# Substitutions in an antibody Fv against a DUF982 domain-containing protein

An arginine in a loop near the C-terminus of this DUF982 domain-containing protein stands out at the binding site: in the starting complex, both antibody chains reach it. Nearby, acidic and aromatic helix residues adjoin a largely hydrophobic strand surface. All structures and outcomes here come from computational prediction, and real binding may differ.

Target sequence: MNIPEIPFRVPVRARLLNGLDHSFLSVYDALDFLEYEWPSRRGERYEQALHHCRAALNNLAPVELAREAFISACLEAGMPLTVEQAPLAGRVRVKGHPPPPSTS

Starting Fv: VH: EVQLVQSGAEVKKPGSSVKVSCKASGGTFSNAAYSWVRQAPGQGLEWMGVIDLIDDFTNYAQKFQGRVTITADESTSTAYMELSSLRSEDTAVYYCARDPEGDEYVNQLLYWGQGTLVTVSS VL: NFMLTQPHSVSESPGKTVTISCTRSSGPIFRVDVQWYQQRPGSAPTTVIYDDDKRPSGVPDRFSGSIDSSSNSASLTISGLKTEDEADYYCQSGNQYTRVLVFGGGTKLTVL

Predicted structure:
């Protein structure tokens, strides 16, 4: 079973509170951060980002609306967008889809 | 092949500090990240922190925040871990570990040092 | 923050197959790769699996790793068990946002 990524046309790159720049490539990436790693887990923009990202993942809202809501939430939480970047290089391997079930 | 050689065993008193070294050879020192992992007698592995020399990033496990400092000296190809305000429960073997060479991933600890026993006793 | 839970001990006879599980408490396990380490008594750990299912050079192909997203767990499988496989085994994953690494509690494998 594959979970759709729902890619952003333009990635969202933000400076996290720990000082690392992180690139969010899809609605799935943004939602993972909102659900599991969001620093304060409160705020109007945070709740709107959760709502719109969940809706977009279910094809019930536009990806662009989810993207803008996510950007708004980042700014509310003190994570500004970064304007320029070197080529994208992750220091931790991140996977977009679950691997297929193991066959024994 | 990358090799990590650590400094020798140490006996320390409570309240003091210890600084363990980890000298790397067989690769490019600054093209990697170095993690420190400890193991108390009869216990499991416990991650302490990392220094990533590729982008000059350092982070520590919450448990050790404020007591641990991880540094590196590129001129000697040596990483260091310093733990302050030692207590008896800090008695452990301390390991350094590093990721693969180059643009690989910091979480893949492929190379391990031999370990350094630090004993904290009065 | 997440935890990785492993069984405290497992045992099996020589020649048989054992599987050691590693369950992630929060967030999906498939997003960040899982490593497995073997530690024999008195020795430093060595890496037997990285990137979920890859073996470093020199690790026999009877060691294999897998991910099960439905149970949110990783597994180390050792087939054709040998007495030298008796060791402690640790899984490890990490946080892609902070680079914090997390070890499982470890599993003592006894080969009867």

Binder residues carry HC (heavy chain) or LC (light chain), and residues without a prefix belong to the target. Numbering is sequential along each chain and follows no antibody scheme.

## Round 1: LC P28W/D51E/Q96G

Per the model, binding after LC P28W/D51E/Q96G drops far below that of the start. Originally, LC Pro28 rests against Tyr36, LC Asp51 forms salt bridges with Arg93 and Lys95, and LC Gln96 hydrogen-bonds to Asp32 while touching Val92 and Val94. The variant cannot be placed reliably, so its contacts are unknown. Added bulk, a longer acid or the missing side chain could each be responsible. The start remains the best design so far.

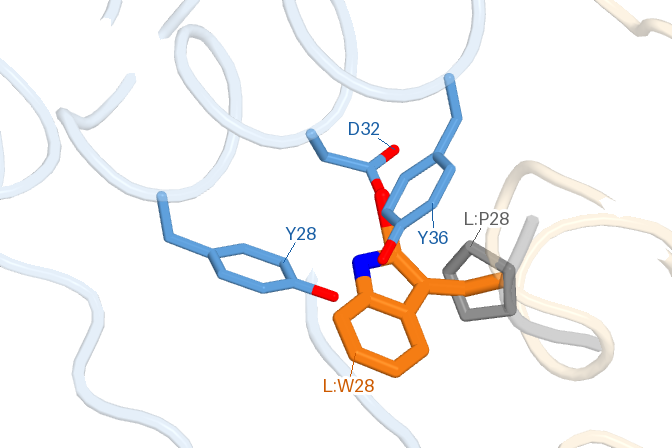
LC P28W near Tyr28, Asp32 and Tyr36, with the old side chain gray, the new one orange and target residues blue. Each close-up shows one of several predicted models, with close polar atoms joined by dashes; the text follows the consensus of the predictions, so the two can differ.

## Round 2: LC D51Y/D52Y/Y97Q

After LC D51Y/D52Y/Y97Q, the binder is predicted to hold the target far more loosely than the start does. LC Asp51 and LC Asp52 both pair with Lys95, a charge match tyrosine cannot supply. LC Tyr97 normally lies against Leu16, His22, Phe24, Phe33 and Glu37, hydrogen-bonding to Asp32 and, through its backbone, to Asn18. No dependable complex emerges, plausibly because two anchors go at once, and the set is dropped.

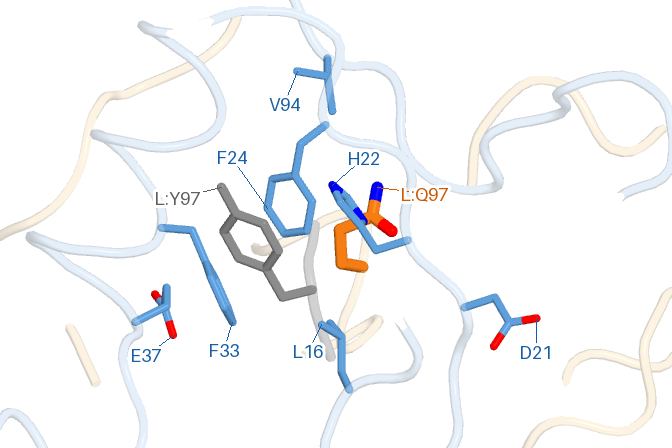
LC Y97Q overlaid on the earlier pose, with Leu16, His22, Phe24 and Phe33.

## Round 3: HC Y105L and LC F30L/R31F

Once HC Y105L and LC F30L/R31F are made, the modelled interaction is severely undermined. In the start, which is retained, HC Tyr105 touches Val92 and Arg93, and LC Phe30 meets Tyr28 and His97 through Pro99. LC Arg31 forms a salt bridge with Asp29 and hydrogen-bonds to the Lys95 backbone. The new geometry is uncertain, but phenylalanine lacks that charge and the leucines offer less surface than the rings.

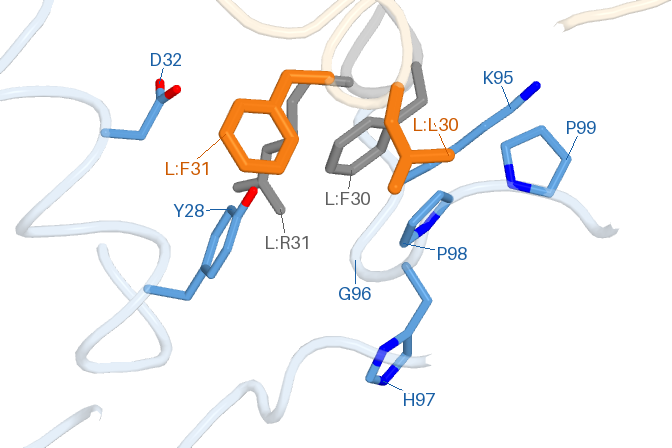
LC F30L/R31F overlaid on the earlier pose, with Tyr28, Lys95 and Pro98.

## Round 4: HC D99N and LC R31E/V32L

All told, the HC D99N plus LC R31E/V32L variant is computed to bind far more weakly, and is set aside. It neutralizes HC Asp99, a salt-bridge partner of Arg91, and enlarges LC Val32 against Val92. It also puts an acid where LC Arg31 faces Asp29. Repulsion is a reasonable suspicion, though there is no trustworthy pose to check.

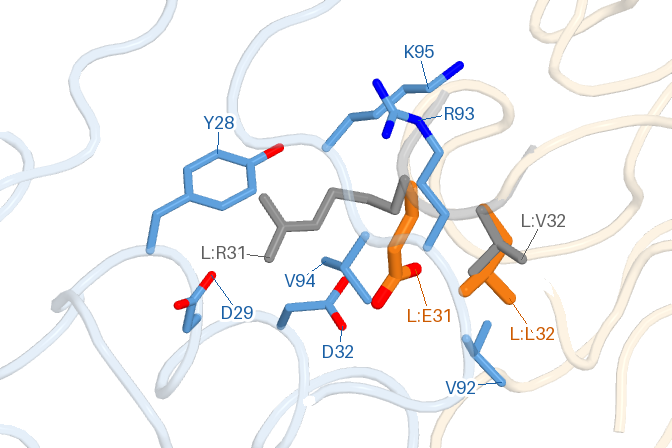
LC R31E/V32L overlaid on the earlier pose, with Asp29, Asp32 and Val92.

## Round 5: HC D99E/V106T and LC R99Y

The HC D99E/V106T plus LC R99Y variant is expected to lose a great deal of affinity. All three positions surround Arg91: HC Asp99 pairs with its charge, HC Val106 bonds to it backbone to backbone, and LC Arg99 brings a like charge close while touching Leu20. Tyrosine removes that like charge, but any benefit seems outweighed. The arrangement is unresolved, and the start stays.

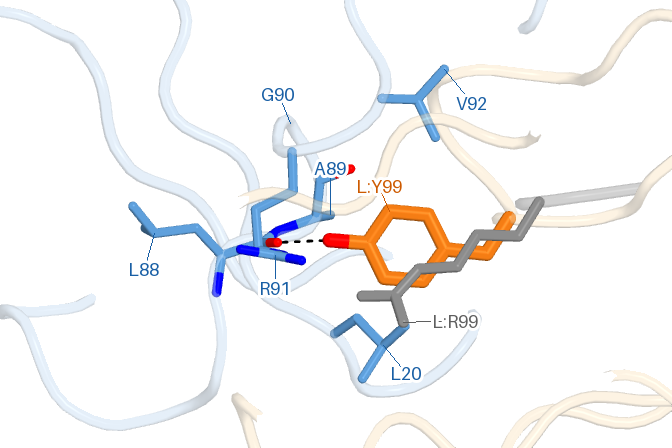
LC R99Y with Leu20, Arg91 and Val92.

## Round 6: HC N107D and LC D51N/Y97L

HC N107D with LC D51N/Y97L is predicted to make a far looser binder, without a settled pose. HC Asn107 only grazes Arg91 through Arg93, so the more obvious costs are the salt bridges of LC Asp51 and the ring and hydroxyl of LC Tyr97. Their shares cannot be separated, and nothing carries forward.

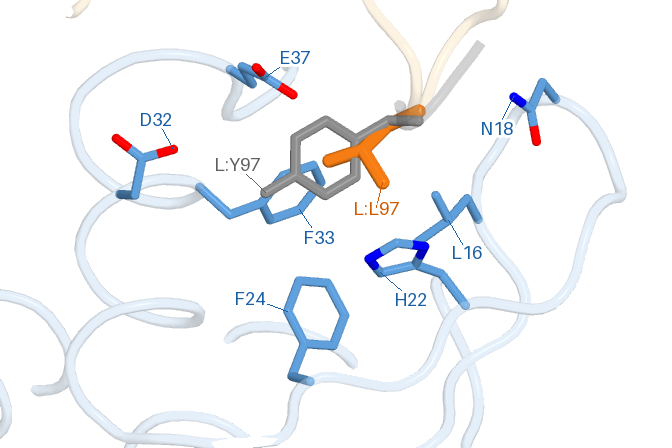
LC Y97L with Leu16, His22, Asp32 and Phe33.

## Round 7: HC Y105W and LC Y97L/T98L

Modelled binding after HC Y105W and LC Y97L/T98L moves sharply downward from the start, which stays in place. Leucine again replaces LC Tyr97, this time with LC Asp51 intact, hinting that hydrophobicity alone is insufficient there. However, the complex is poorly defined, and the larger ring at HC 105 or the loss of LC Thr98, which brushes Asn18, may contribute.

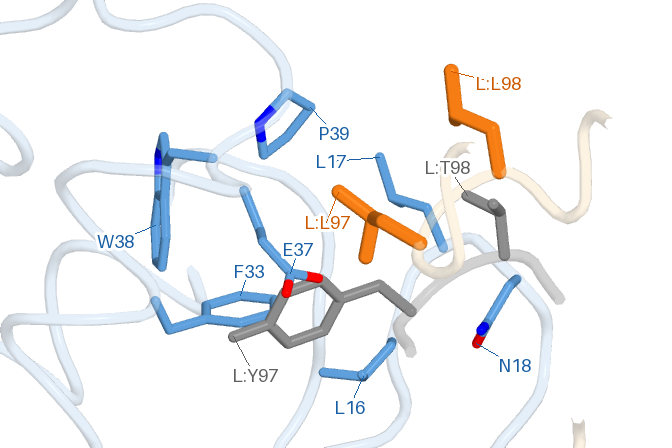
LC Y97L/T98L with Leu16, Asn18, Phe33 and Glu37.

## Round 8: HC V106E and LC N95Y/Y97R

After HC V106E and LC N95Y/Y97R, the predicted hold on the target is looser than the start's. LC Tyr95 leans on Tyr36 and Glu37, replacing a hydrogen bond to Glu37. LC Arg97 forms salt bridges with Asp29, Asp32 and Glu37 but leaves Leu16 and Phe24, and HC Glu106 loses the backbone bond to Arg91.

As the pose shifts, HC Asp55 pairs with Arg91, while LC Arg31 loses its bonds to Asp29 and Lys95. The new salt bridges apparently fail to repay these losses, and the set is discarded.

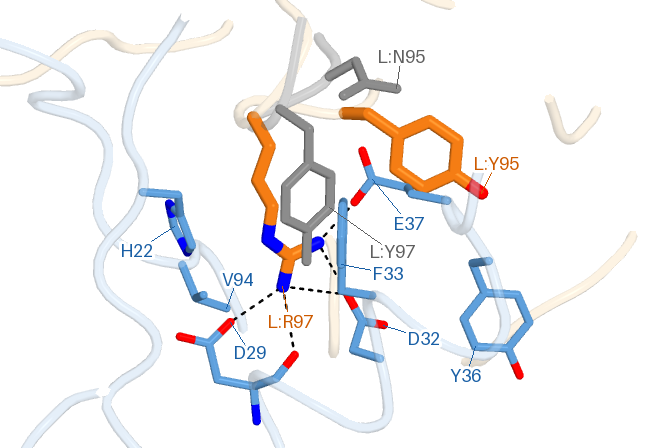
LC N95Y/Y97R with Asp29, Asp32, Tyr36 and Glu37.

## Round 9: LC F30L/V32L/Y97T

With LC F30L/V32L/Y97T in place, the computed interaction is greatly weakened, so the start is kept. Threonine has a hydroxyl but is probably too short to span Leu16, Phe33 and Asp32 as LC Tyr97 does. The leucines also alter side chains that meet Tyr28 and Val92, and no credible pose distinguishes these effects.

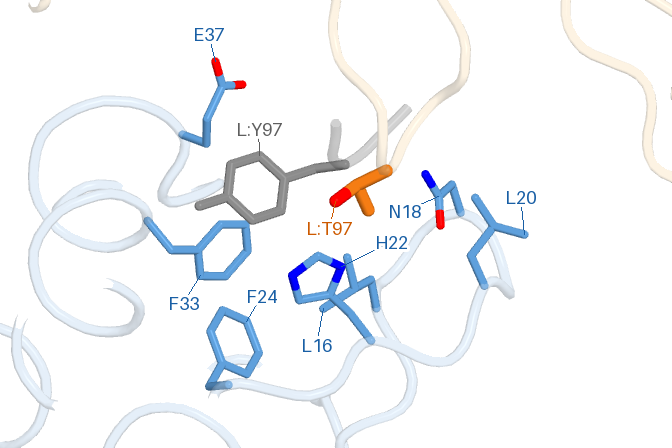
LC Y97T overlaid on the earlier pose, with Leu16, His22 and Phe33.

## Round 10: LC G27E/D52L/Y97F

Overall, the LC G27E/D52L/Y97F variant binds far more weakly in the model and is not kept. Phenylalanine preserves the ring at LC 97 but has no hydroxyl for Asp32. Leucine at LC 52 cannot pair with Lys95, and LC Gly27, which skims Tyr36, becomes an acid near an acidic helix. With the binding mode unclear, the hydroxyl cannot take sole blame.

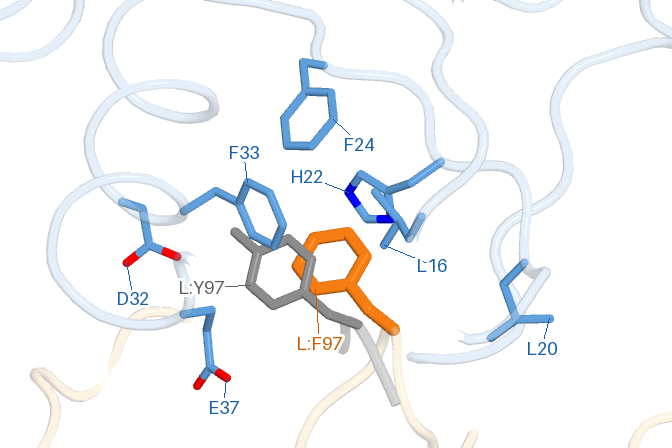
LC Y97F overlaid on the earlier pose, with Phe24, Asp32 and Phe33.

## Round 11: HC Y105D/V106G and LC Y97K

The HC Y105D/V106G plus LC Y97K variant is predicted to lose much of the start's affinity. The HC substitutions strip away side chains that cover Arg91 through Arg93, and glycine may loosen that antibody loop. Lysine could suit the nearby acids but lacks tyrosine's flat face. No clear placement results, and the start is retained.

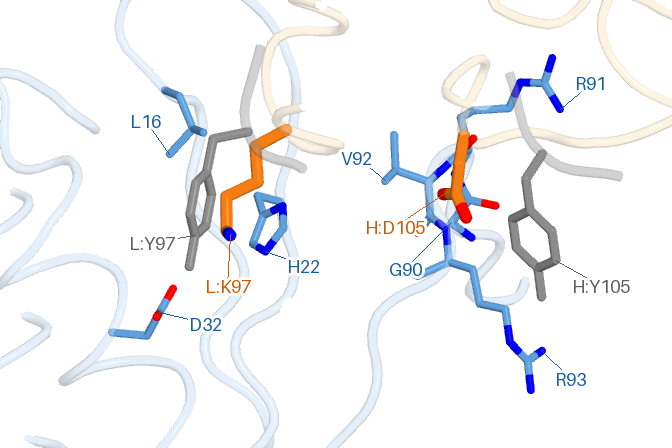
LC Y97K and HC Y105D overlaid on the earlier pose, with His22, Asp32, Val92 and Arg93.

## Round 12: LC R31G/D33Q/D51Y

By prediction, LC R31G/D33Q/D51Y likely makes a much looser binder than the start, and it is dropped. LC Asp33 has only glancing contact with Arg93 and Lys95, whereas LC Arg31 and LC Asp51 supply salt bridges to Asp29, Arg93 and Lys95. Losing those is the simplest explanation, although the new contacts cannot be read.

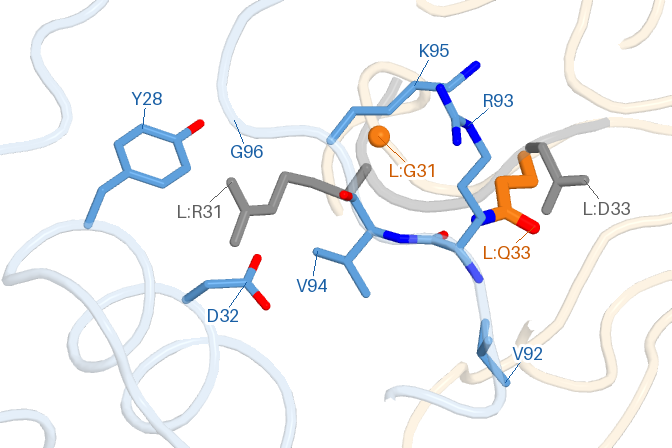
LC R31G/D33Q overlaid on the earlier pose, with Tyr28, Arg93 and Lys95.

## Round 13: HC D52N and LC Q96L/V100T

Per the model, binding after HC D52N and LC Q96L/V100T moves upward, and this becomes the best design so far. HC Asn52 gives up the salt bridge to Arg91. LC Leu96 leaves Asp32, Val92 and Val94 and only brushes His22, while LC 100 makes no lasting contact before or after.

Elsewhere, HC Glu104 and HC Val106 lose their backbone bonds to Arg91. HC Glu104 now pairs with Arg13, and HC Tyr105 trades Arg93 for a hydrogen bond and packing with His22. These exchanges do not clearly explain the gain.

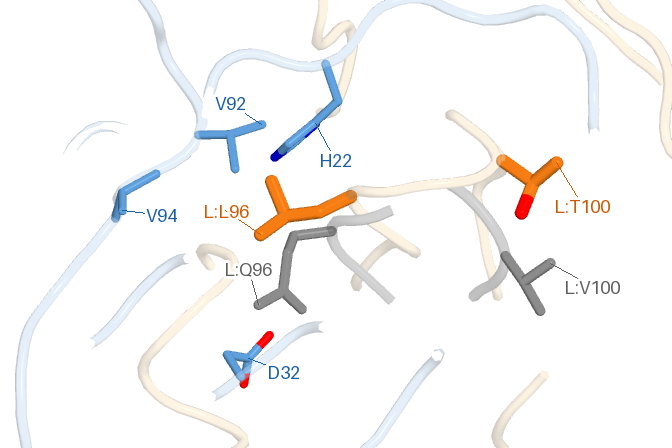
LC Q96L/V100T with His22, Asp32, Val92 and Val94.

## Round 14: HC D99H/Q108L and LC V32N

After HC D99H/Q108L and LC V32N, the binder is expected to hold on far more loosely than the round 13 design, which remains the best design so far. None of these positions steadily touches the target in that design, and the variant has no reliable pose, so contacts do not explain the loss. An effect on antibody loop shape is possible.

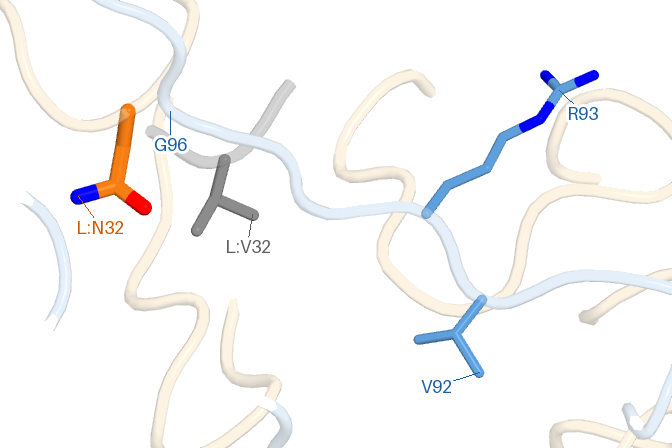
LC V32N with Val92, Arg93 and Gly96.

## Round 15: HC Q108A and LC P28R/R99Q

Once HC Q108A and LC P28R/R99Q are added to the round 13 design, the predicted interaction is strengthened, and all three are kept. LC Arg28 retains proline's contact with Tyr36 and adds a hydrogen bond. LC Gln99 stays against Leu20, touches Val92 and bonds to its backbone instead of Asp21's, shedding a like charge near Arg13. HC 108 still has no steady contact.

The pose shifts: LC Phe30, LC Asp33 and LC Asp52 gain contacts with Lys95, while HC Glu104 releases Arg13 and HC Tyr105 releases His22. Reduced repulsion and new hydrogen bonds may both help, but no substitution is tested alone.

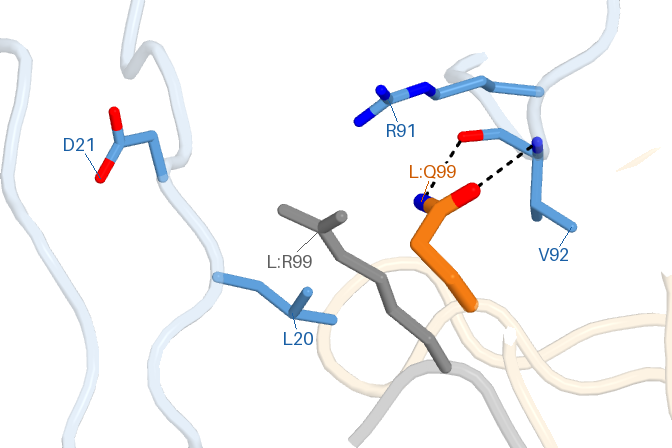
LC R99Q with Leu20, Asp21, Arg91 and Val92.

## The resulting design and what the target wants

The round 15 design, carrying HC D52N/Q108A and LC P28R/Q96L/R99Q/V100T, is the best overall. It is predicted to bind far better than the start, with a confidently modelled interface.

Final Fv: VH: EVQLVQSGAEVKKPGSSVKVSCKASGGTFSNAAYSWVRQAPGQGLEWMGVINLIDDFTNYAQKFQGRVTITADESTSTAYMELSSLRSEDTAVYYCARDPEGDEYVNALLYWGQGTLVTVSS VL: NFMLTQPHSVSESPGKTVTISCTRSSGRIFRVDVQWYQQRPGSAPTTVIYDDDKRPSGVPDRFSGSIDSSSNSASLTISGLKTEDEADYYCQSGNLYTQTLVFGGGTKLTVL

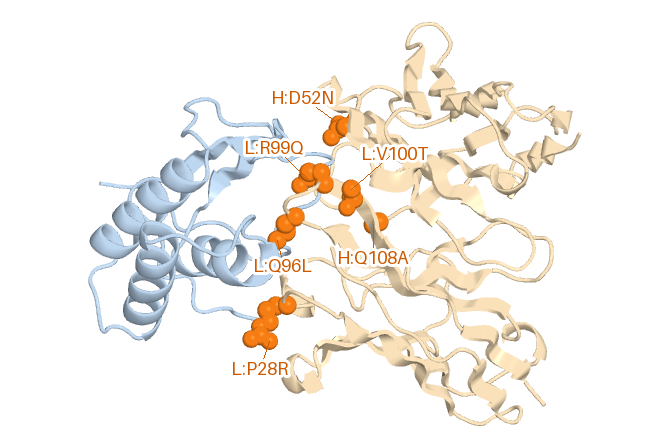
The whole final complex, with the target pale blue, the binder pale orange and side chains that differ from the start as orange spheres.

The predictions favor tyrosine at LC 97, with its ring against Leu16, His22 and Phe33 and a hydrogen bond to Asp32. Along the helix, they favor arginine at LC 31 for Asp29 and Asp32, plus hydrogen-bonding side chains at LC 28 and LC 95 for Tyr36 and Glu37.

Along the target's basic loop, the favored design places acids selectively: HC Asp55 meets Arg91 and LC Asp52 meets Lys95. Neutral amides at HC 52 and LC 99 bond to the loop's backbone, while HC Phe57, HC Val106, LC Val32 and LC Leu96 supply nonpolar packing.

The predictions argue against replacing LC Tyr97, LC Arg31, LC Val32, HC Asp99, HC Tyr105, HC Val106 or the aspartates at LC 51 and LC 52, though each was changed only alongside other residues. They also disfavor adding salt bridges at the expense of existing packing and backbone bonds.